The starting design is a nanobody of 116 residues, and its target is the putative MTH538 TIR-like protein. Everything said here about structure and binding comes from computed predictions, not from measurements. Both chains are numbered sequentially from the first residue shown, so the nanobody numbers do not follow an antibody scheme.

Target sequence: MVPRPRFTADVSAISWNTGHRLTLTTWDGTKVTKHVFLSFVEEDLELVRLFRGQAKNKNSTLAFDDYSVKVPYNSVDAGYIRSRITEKIRAASTTICLIGSSTSTSQWVAWEIEKSVALGNKVIGVRLSSSANHRVPAALTAARATVLSWNIDQIVREIG

Starting design: EVKLVESGGGLVQPGGSLRLSCAASGSISSFQFVGWYRQTPGKQRDLVADIDSDGFTDYGDSVKGRFTISRDNTKNTVYLQMNSLKPEDTAVYYCYGTLRGRGRYWGQGTQVTVSS

Co-folded model of the target and the binder:
């Protein structure tokens, strides 16, 4: 796969020393970094890492974030975790829920999807397996989120 | 059926205070998030504050330190205490709530006007 050129440019009045060319080449459909929050269960972490790598390879202007430190949803530390997740969702424009076998029963995933809706993020689902037995989280259905298969081209286009 | 009804809006001078209430027809404990958005003419609704089912609060940057959200599950009511009001806080304030797995519900709105 051919590496994608950078689409983002800092258009400050000061040109970078080797990159005067970048200022001129960014005006054809300029794109800024698109921040994506990933919501998933820890069980799926290895597949999530693969997904993130494939998506970033297809569009290098994507910036992915998540909060992978897991505490029980009802623990005394959950307030701190909620504040950290909120900061990350607020910094993102898009939330992707990555759907594996246990995703639909995760209270953290449900919380993250609903907070994403509350903060106005675009929300989509992506199935991590071709198996039809993985249930879509009810919070995605309630948000009327598009749910895609693991098709990187289609997913990157949906993010925009 | 779920209904959210706002009250407490009105006219107030800059620096003044108001307290908004949002009463739910169903159990407020069923909401994952309940809170307030506001809208000025020609603009999108902005999050003012919300509170989740565990009491976690979130505030918009422009109201932090001036507004306080709270909930009373026994009265099925959410409150927004608004202090140090500014003309920029003039808007229609909408109560909203998210039911787990069922999406987002809106009240009809209450006008808040901050002007001398």
């Amino acid at each position: 796969m051919v590496p994608r050129p950078r689409f983002t440019a800092d258009v400050s009045a000061i040109s970078w020393n080797t990159g005067h060319r970048l200022t001129l080449t960014t005006w054809d459909g300029t794109k800024v970094t698109k921040h994506v929050f990933l919501s998933f269960v820890e069980e799926d972490l290895e597949l999530v890492r693969l997904f993130r790598g494939q998506a970033k390879n297809k569009n290098s202007t994507l910036a992915f974030d998540d909060y992978s430190v897991k505490v029980p949803y009802n623990s005394v530390d959950a307030g701190y975790i909620r504040s950290r997740i909120t900061e990350k969702i607020r910094a993102a424009s898009t939330t992707i829920c990555l759907i594996g076998s246990s995703t639909s029963t995760s209270q953290w995933v449900a919380w993250e999807i609903e907070k994403s809706v509350a903060l106005g993020n675009k929300v989509i689902g992506v199935r991590l397996s071709s198996s039809a037995n993985h249930r879509v989280p009810a919070a995605l259905t309630a948000a009327r989120a598009t749910v895609l298969s693991w098709n990187i081209d289609q997913i990157v286009r949906e993010i925009g | 059926e779920v209904k959210l009804v706002e009250s407490g809006g009105g006219l107030v001078q800059p620096g003044g205070s108001l307290r908004l209430s949002c009463a739910a027809s169903g159990s407020i404990s069923s909401f994952q998030f309940v809170g307030w958005y506001r809208q000025t003419p020609g603009k999108q609704r902005d999050l003012v504050a919300d509170i989740d089912s565990d009491g976690f609060t979130d505030y918009g940057d422009s109201v932090k330190g001036r507004f306080t959200i709270s909930r009373d599950n026994t009265k099925n009511t959410v409150y927004l205490q608004m202090n140090s009001l500014k003309p920029e806080d003039t808007a229609v304030y909408y109560c909203y709530g998210t039911l787990r797995g069922r999406g987002r519900y809106w009240g009809q709105g209450t006008q808040v006007t901050v002007s001398s």

The nanobody sits mainly on helical parts of the target, and all three of its binding loops take part. In CDR1, Gln32 hydrogen-bonds to the target's Tyr73 and packs against its Trp111 and Glu114, while Phe33 lies against Trp111, Glu114 and Lys115. CDR2 brings a row of acids to a basic surface: Asp50 pairs with the target's Lys115, Asp52 and Asp54 with its Arg82, and Asp58 with its Arg90 and Lys115. Among them, Phe56 packs on Arg82, Ser83 and Trp111. CDR3 adds Tyr96, which rests on the target's Ala118, and Arg104, which reaches Val117. In what follows, each design is compared with the parent, meaning the best design so far.

The first design carries the mutation R104P, in CDR3. It is predicted to be harmful, and the parent stays. In the parent, the Arg104 side chain hydrogen-bonds to the target's backbone at Val117 and packs on that residue. Pro104 makes no lasting contact with the target. A likely reason is that proline's side chain has no polar group with which to replace the hydrogen bond.

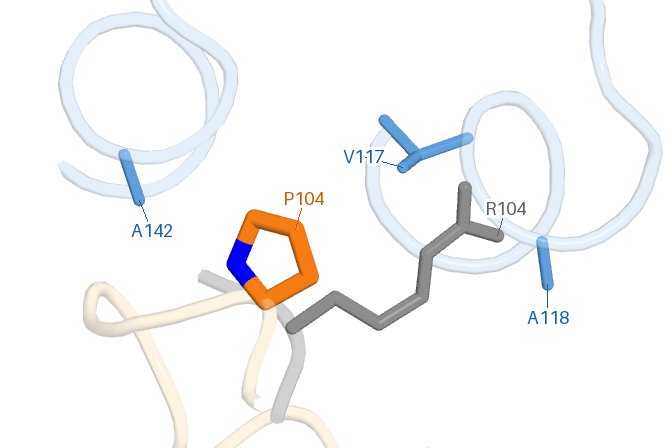
Close-up of R104P, with the old side chain in gray, the new one in orange and the target's Val117, Ala118 and Ala142 in blue. Each close-up shows one of several predicted models, with close polar atoms joined by dashes; the text counts only contacts that most of the models share.

Next comes Y59W, at the end of CDR2. This mutation is expected to hurt, so the parent is kept. Tyr59 only grazes the target's Arg90, and Trp59 has no stable contact at all. Nearby, Phe56 gains packing on the target's Gly79, but Gln32 loses its packing on Trp111 and Asp54 its packing on Arg82. The larger side chain may disturb its neighbors more than it helps.

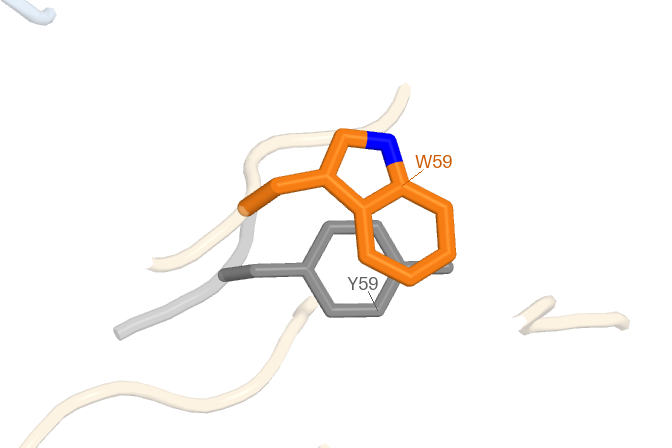
Close-up of Y59W, where no target residue is close enough to be drawn.

In CDR1, the mutation F33M replaces an aromatic side chain with a flexible, still greasy one. It is predicted to be very harmful, and the parent remains in place. Phe33 packs on the target's Trp111, Glu114 and Lys115. With Met33 the prediction settles on no reliable docked arrangement, so its contacts cannot be read. The loss suggests that an aromatic ring, not just any hydrophobic group, suits the surface beside Trp111.

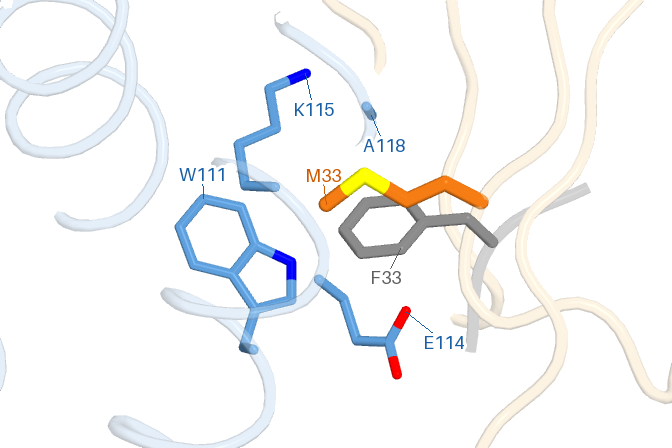
Close-up of F33M, with the target's Trp111, Glu114, Lys115 and Ala118.

Three CDR3 mutations now arrive together: R102I, G103Y and R104K. The combination is expected to hurt badly, and the parent is unchanged. Ile102 brushes the target's Ala142 much as Arg102 does, and Tyr103 shifts a marginal contact from Ala142 to Arg144. Lys104 keeps the hydrogen bond to the backbone of Val117 but loses the packing there. That loss may contribute, but the three changes cannot be separated, and these small differences hardly explain so large a drop.

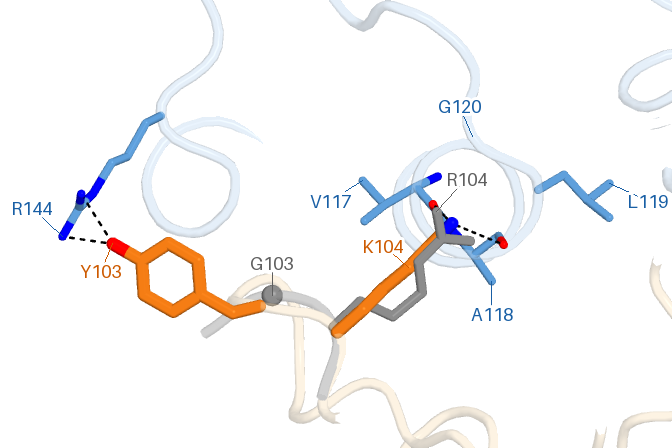
Close-up of R104K and G103Y, the old binder laid onto the new pose, with the target's Val117, Ala118, Leu119, Gly120 and Arg144.

Another triple follows, with Q32M in CDR1 and D54N and Y59L in CDR2. Together they are predicted to be helpful, and this design becomes the parent. Met32 gives up the hydrogen bond to the target's Tyr73 but packs on Ala110 as well as Trp111 and Glu114. Asn54 exchanges a salt bridge with Arg82 for hydrogen bonds to Asn74 and Arg82, and still packs on Arg82. Leu59 only skims Arg90, as Tyr59 does, and Tyr96 loses its packing on Ala118. Met32's hydrophobic side chain plausibly suits Ala110 and Trp111, though no single mutation can be given the credit.

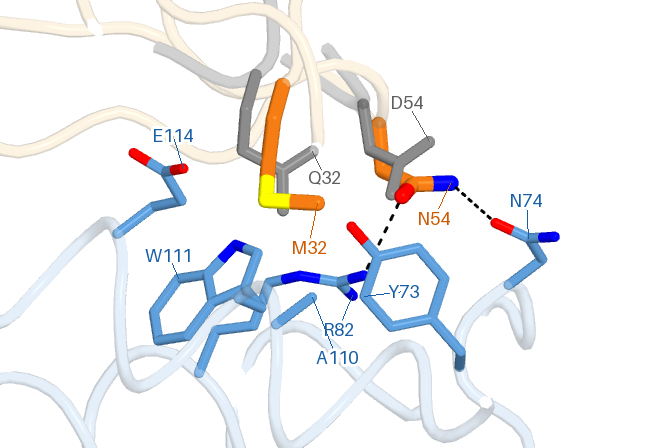
Close-up of Q32M and D54N, with the target's Tyr73, Asn74, Arg82, Ala110, Trp111 and Glu114.

On this new parent, D52K and D58W in CDR2 are combined with R104Y in CDR3. The trio is expected to hurt badly, and the parent stays. Asp52 pairs with the target's Arg82 and hydrogen-bonds to Trp111; Asp58 pairs with Arg90 and Lys115. Arg104 has only slight contact with Val117 and Ala118 in this parent. The variant yields no dependable pose. Putting a positive lysine where an acid faces Arg82, and removing a second acid, probably creates a charge mismatch, but the separate effects remain unknown.

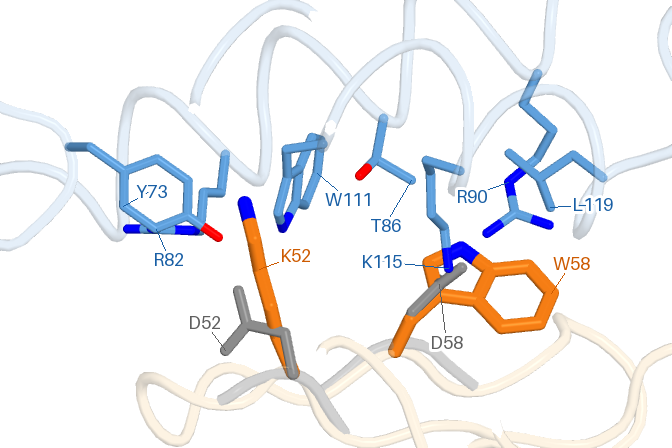
Close-up of D58W and D52K, the variant laid onto the earlier design's pose, with the target's Tyr73, Arg82, Thr86, Arg90, Trp111, Lys115 and Leu119.

N54H changes a single CDR2 residue. It is predicted to be harmless, about level with the parent, which is retained. His54 keeps the hydrogen bonds to the target's Asn74 and Arg82 and the packing on Arg82, and also packs on Tyr73. Histidine is both polar and aromatic, which may be why it can stand in for asparagine here, but the added contact brings no clear predicted gain.

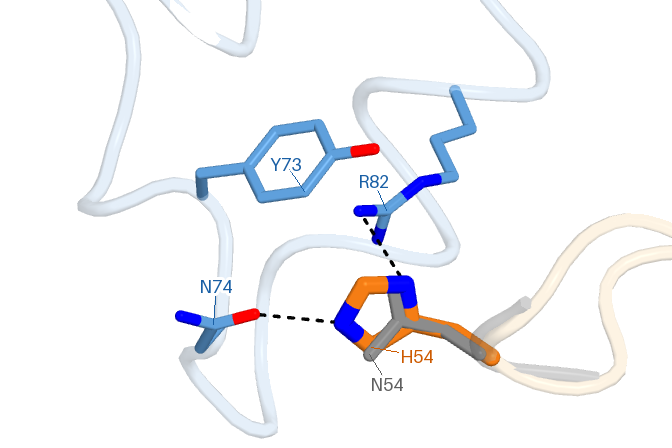
Close-up of N54H, with the target's Tyr73, Asn74 and Arg82.

The same position then receives a larger aromatic residue, N54Y. This one is expected to hurt, and Asn54 stays in the parent. Tyr54 packs on the target's Tyr73 and Arg82, but both hydrogen bonds, to Asn74 and Arg82, are gone. Elsewhere, Tyr96 regains its packing on Ala118 while Met32 loses Ala110. Set beside the histidine result, this suggests that aromatic packing alone does not make up for the lost polar contacts.

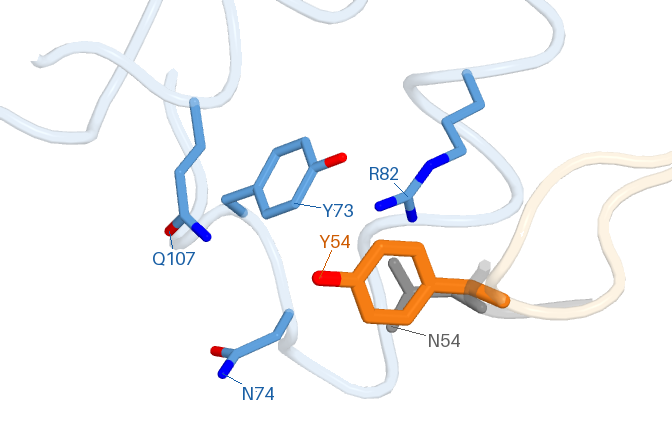
Close-up of N54Y, with the target's Tyr73, Asn74, Arg82 and Gln107.

In CDR3, R100S trades a long, charged side chain for a small polar one. The mutation is predicted to be helpful, and Ser100 enters the parent. Arg100 merely grazes the target's Gln107, and Ser100 just reaches Ala110 and Glu114. Neither contact is substantial, so the contacts do little to explain the improvement.

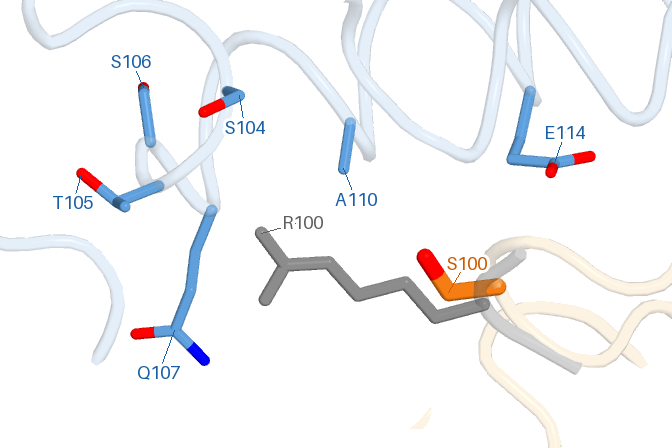
Close-up of R100S, with the target's Ser104, Thr105, Ser106, Gln107, Ala110 and Glu114.

Y96N, also in CDR3, swaps an aromatic residue for a smaller polar one. It is expected to help, and Asn96 is carried forward in the parent. Tyr96 has only a marginal contact with the target's Ala118 by this stage, and Asn96 has no steady contact. The framework residue Tyr37 also loses its hydrogen bond to the backbone of Ala118. The listed contacts shrink while the predicted outcome improves, so they do not account for the gain.

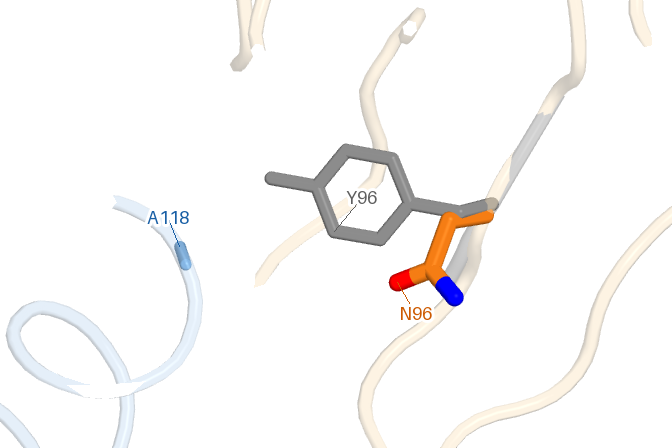
Close-up of Y96N, with the target's Ala118.

M32V in CDR1, N54D in CDR2 and R104P in CDR3 are tested as a set. The set is predicted to be very harmful, and the parent holds. In this parent, Met32 packs on the target's Ala110, Trp111 and Glu114, Asn54 bonds to Asn74 and Arg82, and Arg104 now forms a salt bridge with Glu114 while packing on Val117. The variant has no trustworthy pose. Losing the positive charge opposite Glu114 is a plausible contributor, but the blame cannot be divided.

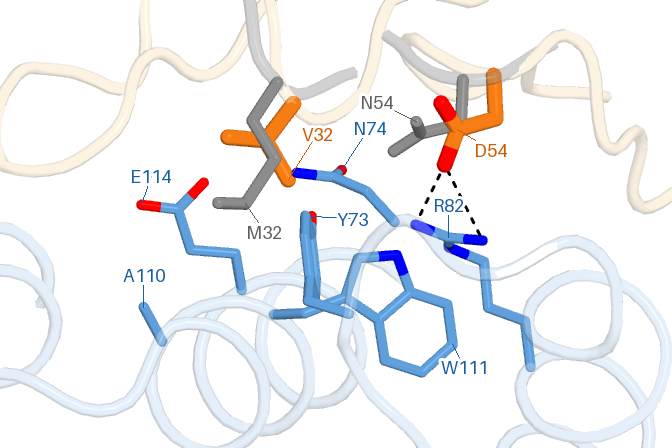
Close-up of M32V and N54D, with the target's Tyr73, Asn74, Arg82, Ala110, Trp111 and Glu114.

T98K puts a positive charge into CDR3. It is expected to hurt, so Thr98 is kept. Both Thr98 and Lys98 pack on the target's Glu114, yet with lysine Arg104 loses its packing on Val117. The opposite charge beside Glu114 evidently brings no predicted benefit, and the lost Val117 contact may be part of the cost.

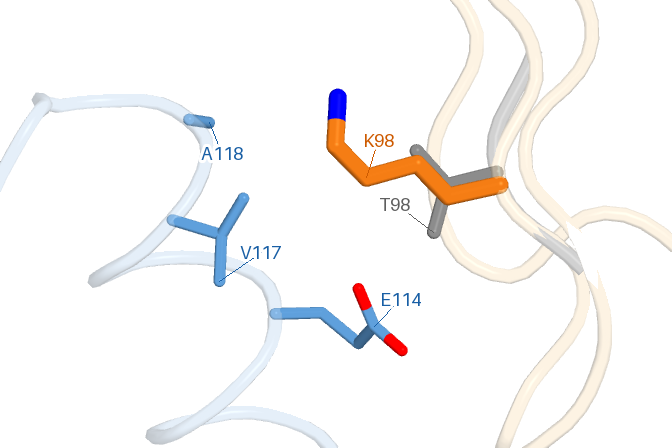
Close-up of T98K, with the target's Glu114, Val117 and Ala118.

The next design joins D52Q and F56Y in CDR2 with G101N in CDR3. As a group they are predicted to be very harmful, and the parent does not change. Asp52 pairs with the target's Arg82 and hydrogen-bonds to Trp111, Phe56 packs on Arg82, Ser83 and Trp111, and Gly101 hydrogen-bonds to Glu114 through its own backbone. No convincing pose survives. Glutamine lacks the negative charge that answers Arg82, which may matter, but the three effects are not isolated.

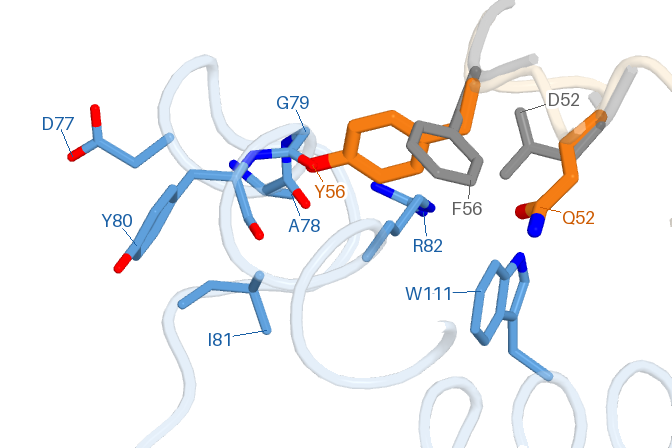
Close-up of F56Y and D52Q, the variant laid onto the earlier design's pose, with the target's Asp77, Ala78, Gly79, Tyr80, Ile81, Arg82 and Trp111.

M32H returns to CDR1 with a polar aromatic side chain. It is expected to hurt, and Met32 remains. His32 gains hydrogen bonds to the target's Tyr73 and Glu114 and still packs on Trp111 and Glu114, but it loses Ala110. Ser100 also gains a hydrogen bond to Glu114. More hydrogen bonds therefore do not mean a better prediction; the hydrophobic methionine may simply suit Ala110 and Trp111 better.

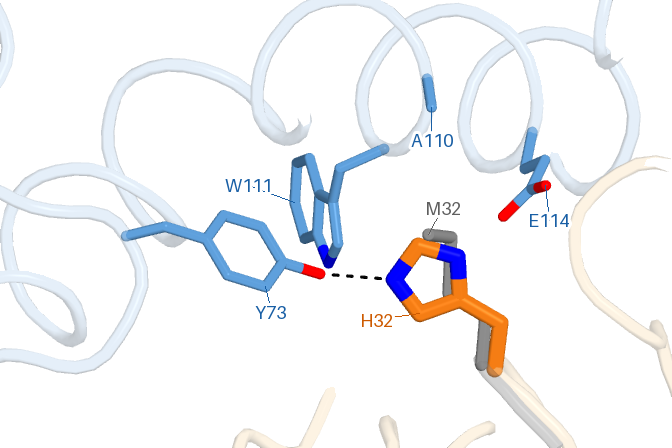
Close-up of M32H, with the target's Tyr73, Ala110, Trp111 and Glu114.

R104L replaces the CDR3 arginine with a hydrophobic residue. The mutation is predicted to be very harmful, and Arg104 stays in the parent. Arg104 forms a salt bridge with the target's Glu114 and packs on Val117, whereas the leucine variant gives no reliable pose. Leucine could in principle pack on Val117, but it has no charge to pair with Glu114, which is the likely weakness.

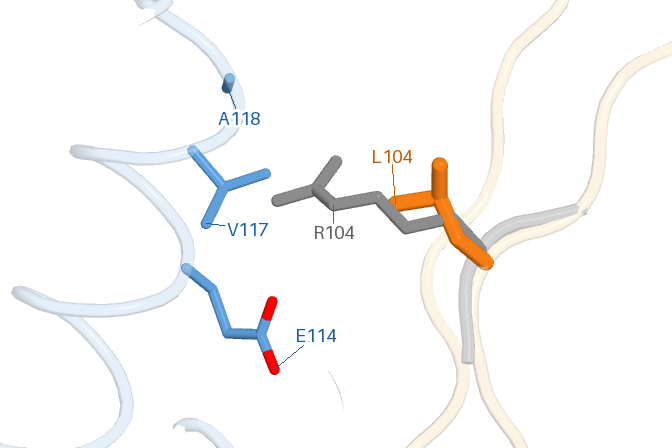
Close-up of R104L, the variant laid onto the earlier design's pose, with the target's Glu114, Val117 and Ala118.

The best design overall is therefore the parent that came out of Y96N. It carries Q32M, D54N, Y59L, R100S and Y96N, and is predicted to be far better than the starting design.

Final design: EVKLVESGGGLVQPGGSLRLSCAASGSISSFMFVGWYRQTPGKQRDLVADIDSNGFTDLGDSVKGRFTISRDNTKNTVYLQMNSLKPEDTAVYYCNGTLSGRGRYWGQGTQVTVSS

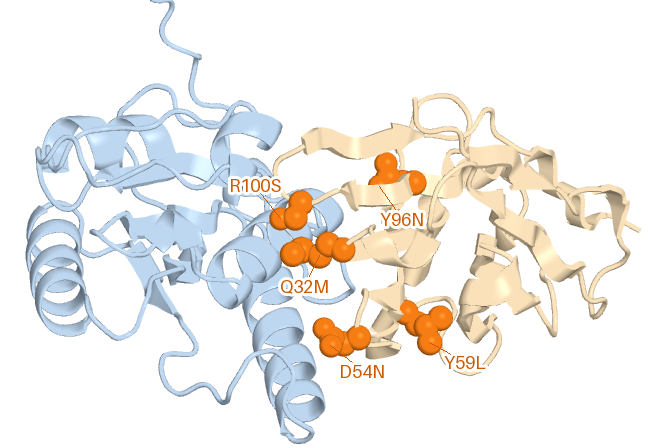
The whole final complex, with the target in pale blue, the binder in pale orange and the side chains that differ from the start as orange spheres.

For this target, the predictions favor a binder that meets a basic patch with acids and the Trp111 region with hydrophobic groups. Asp50, Asp52 and Asp58 face the target's Arg82, Arg90 and Lys115. Replacing Asp52 or Asp58 appears only in combinations that do badly, so keeping them is prudent rather than proven, and Asp50 is never varied. Position 33 favors phenylalanine over methionine. Position 32 favors methionine over histidine, while its advantage over glutamine is seen only in a combination. Phe56 packs well, but its one replacement is tested alongside others.

Position 54 wants a modest polar side chain that can hydrogen-bond to the target's Asn74 and Arg82: asparagine and histidine are about equal, and tyrosine is worse. In CDR3, Arg104 is best left alone, since proline and leucine each hurt by themselves and every combination that changes it does badly. Thr98 is preferred to lysine. At the edges, serine at 100 and asparagine at 96 are favored for reasons the contacts do not show, and tryptophan at 59 is best avoided. The broader lesson is to protect the charge pairs and the packing around Trp111, and not to judge a mutation by its number of contacts alone.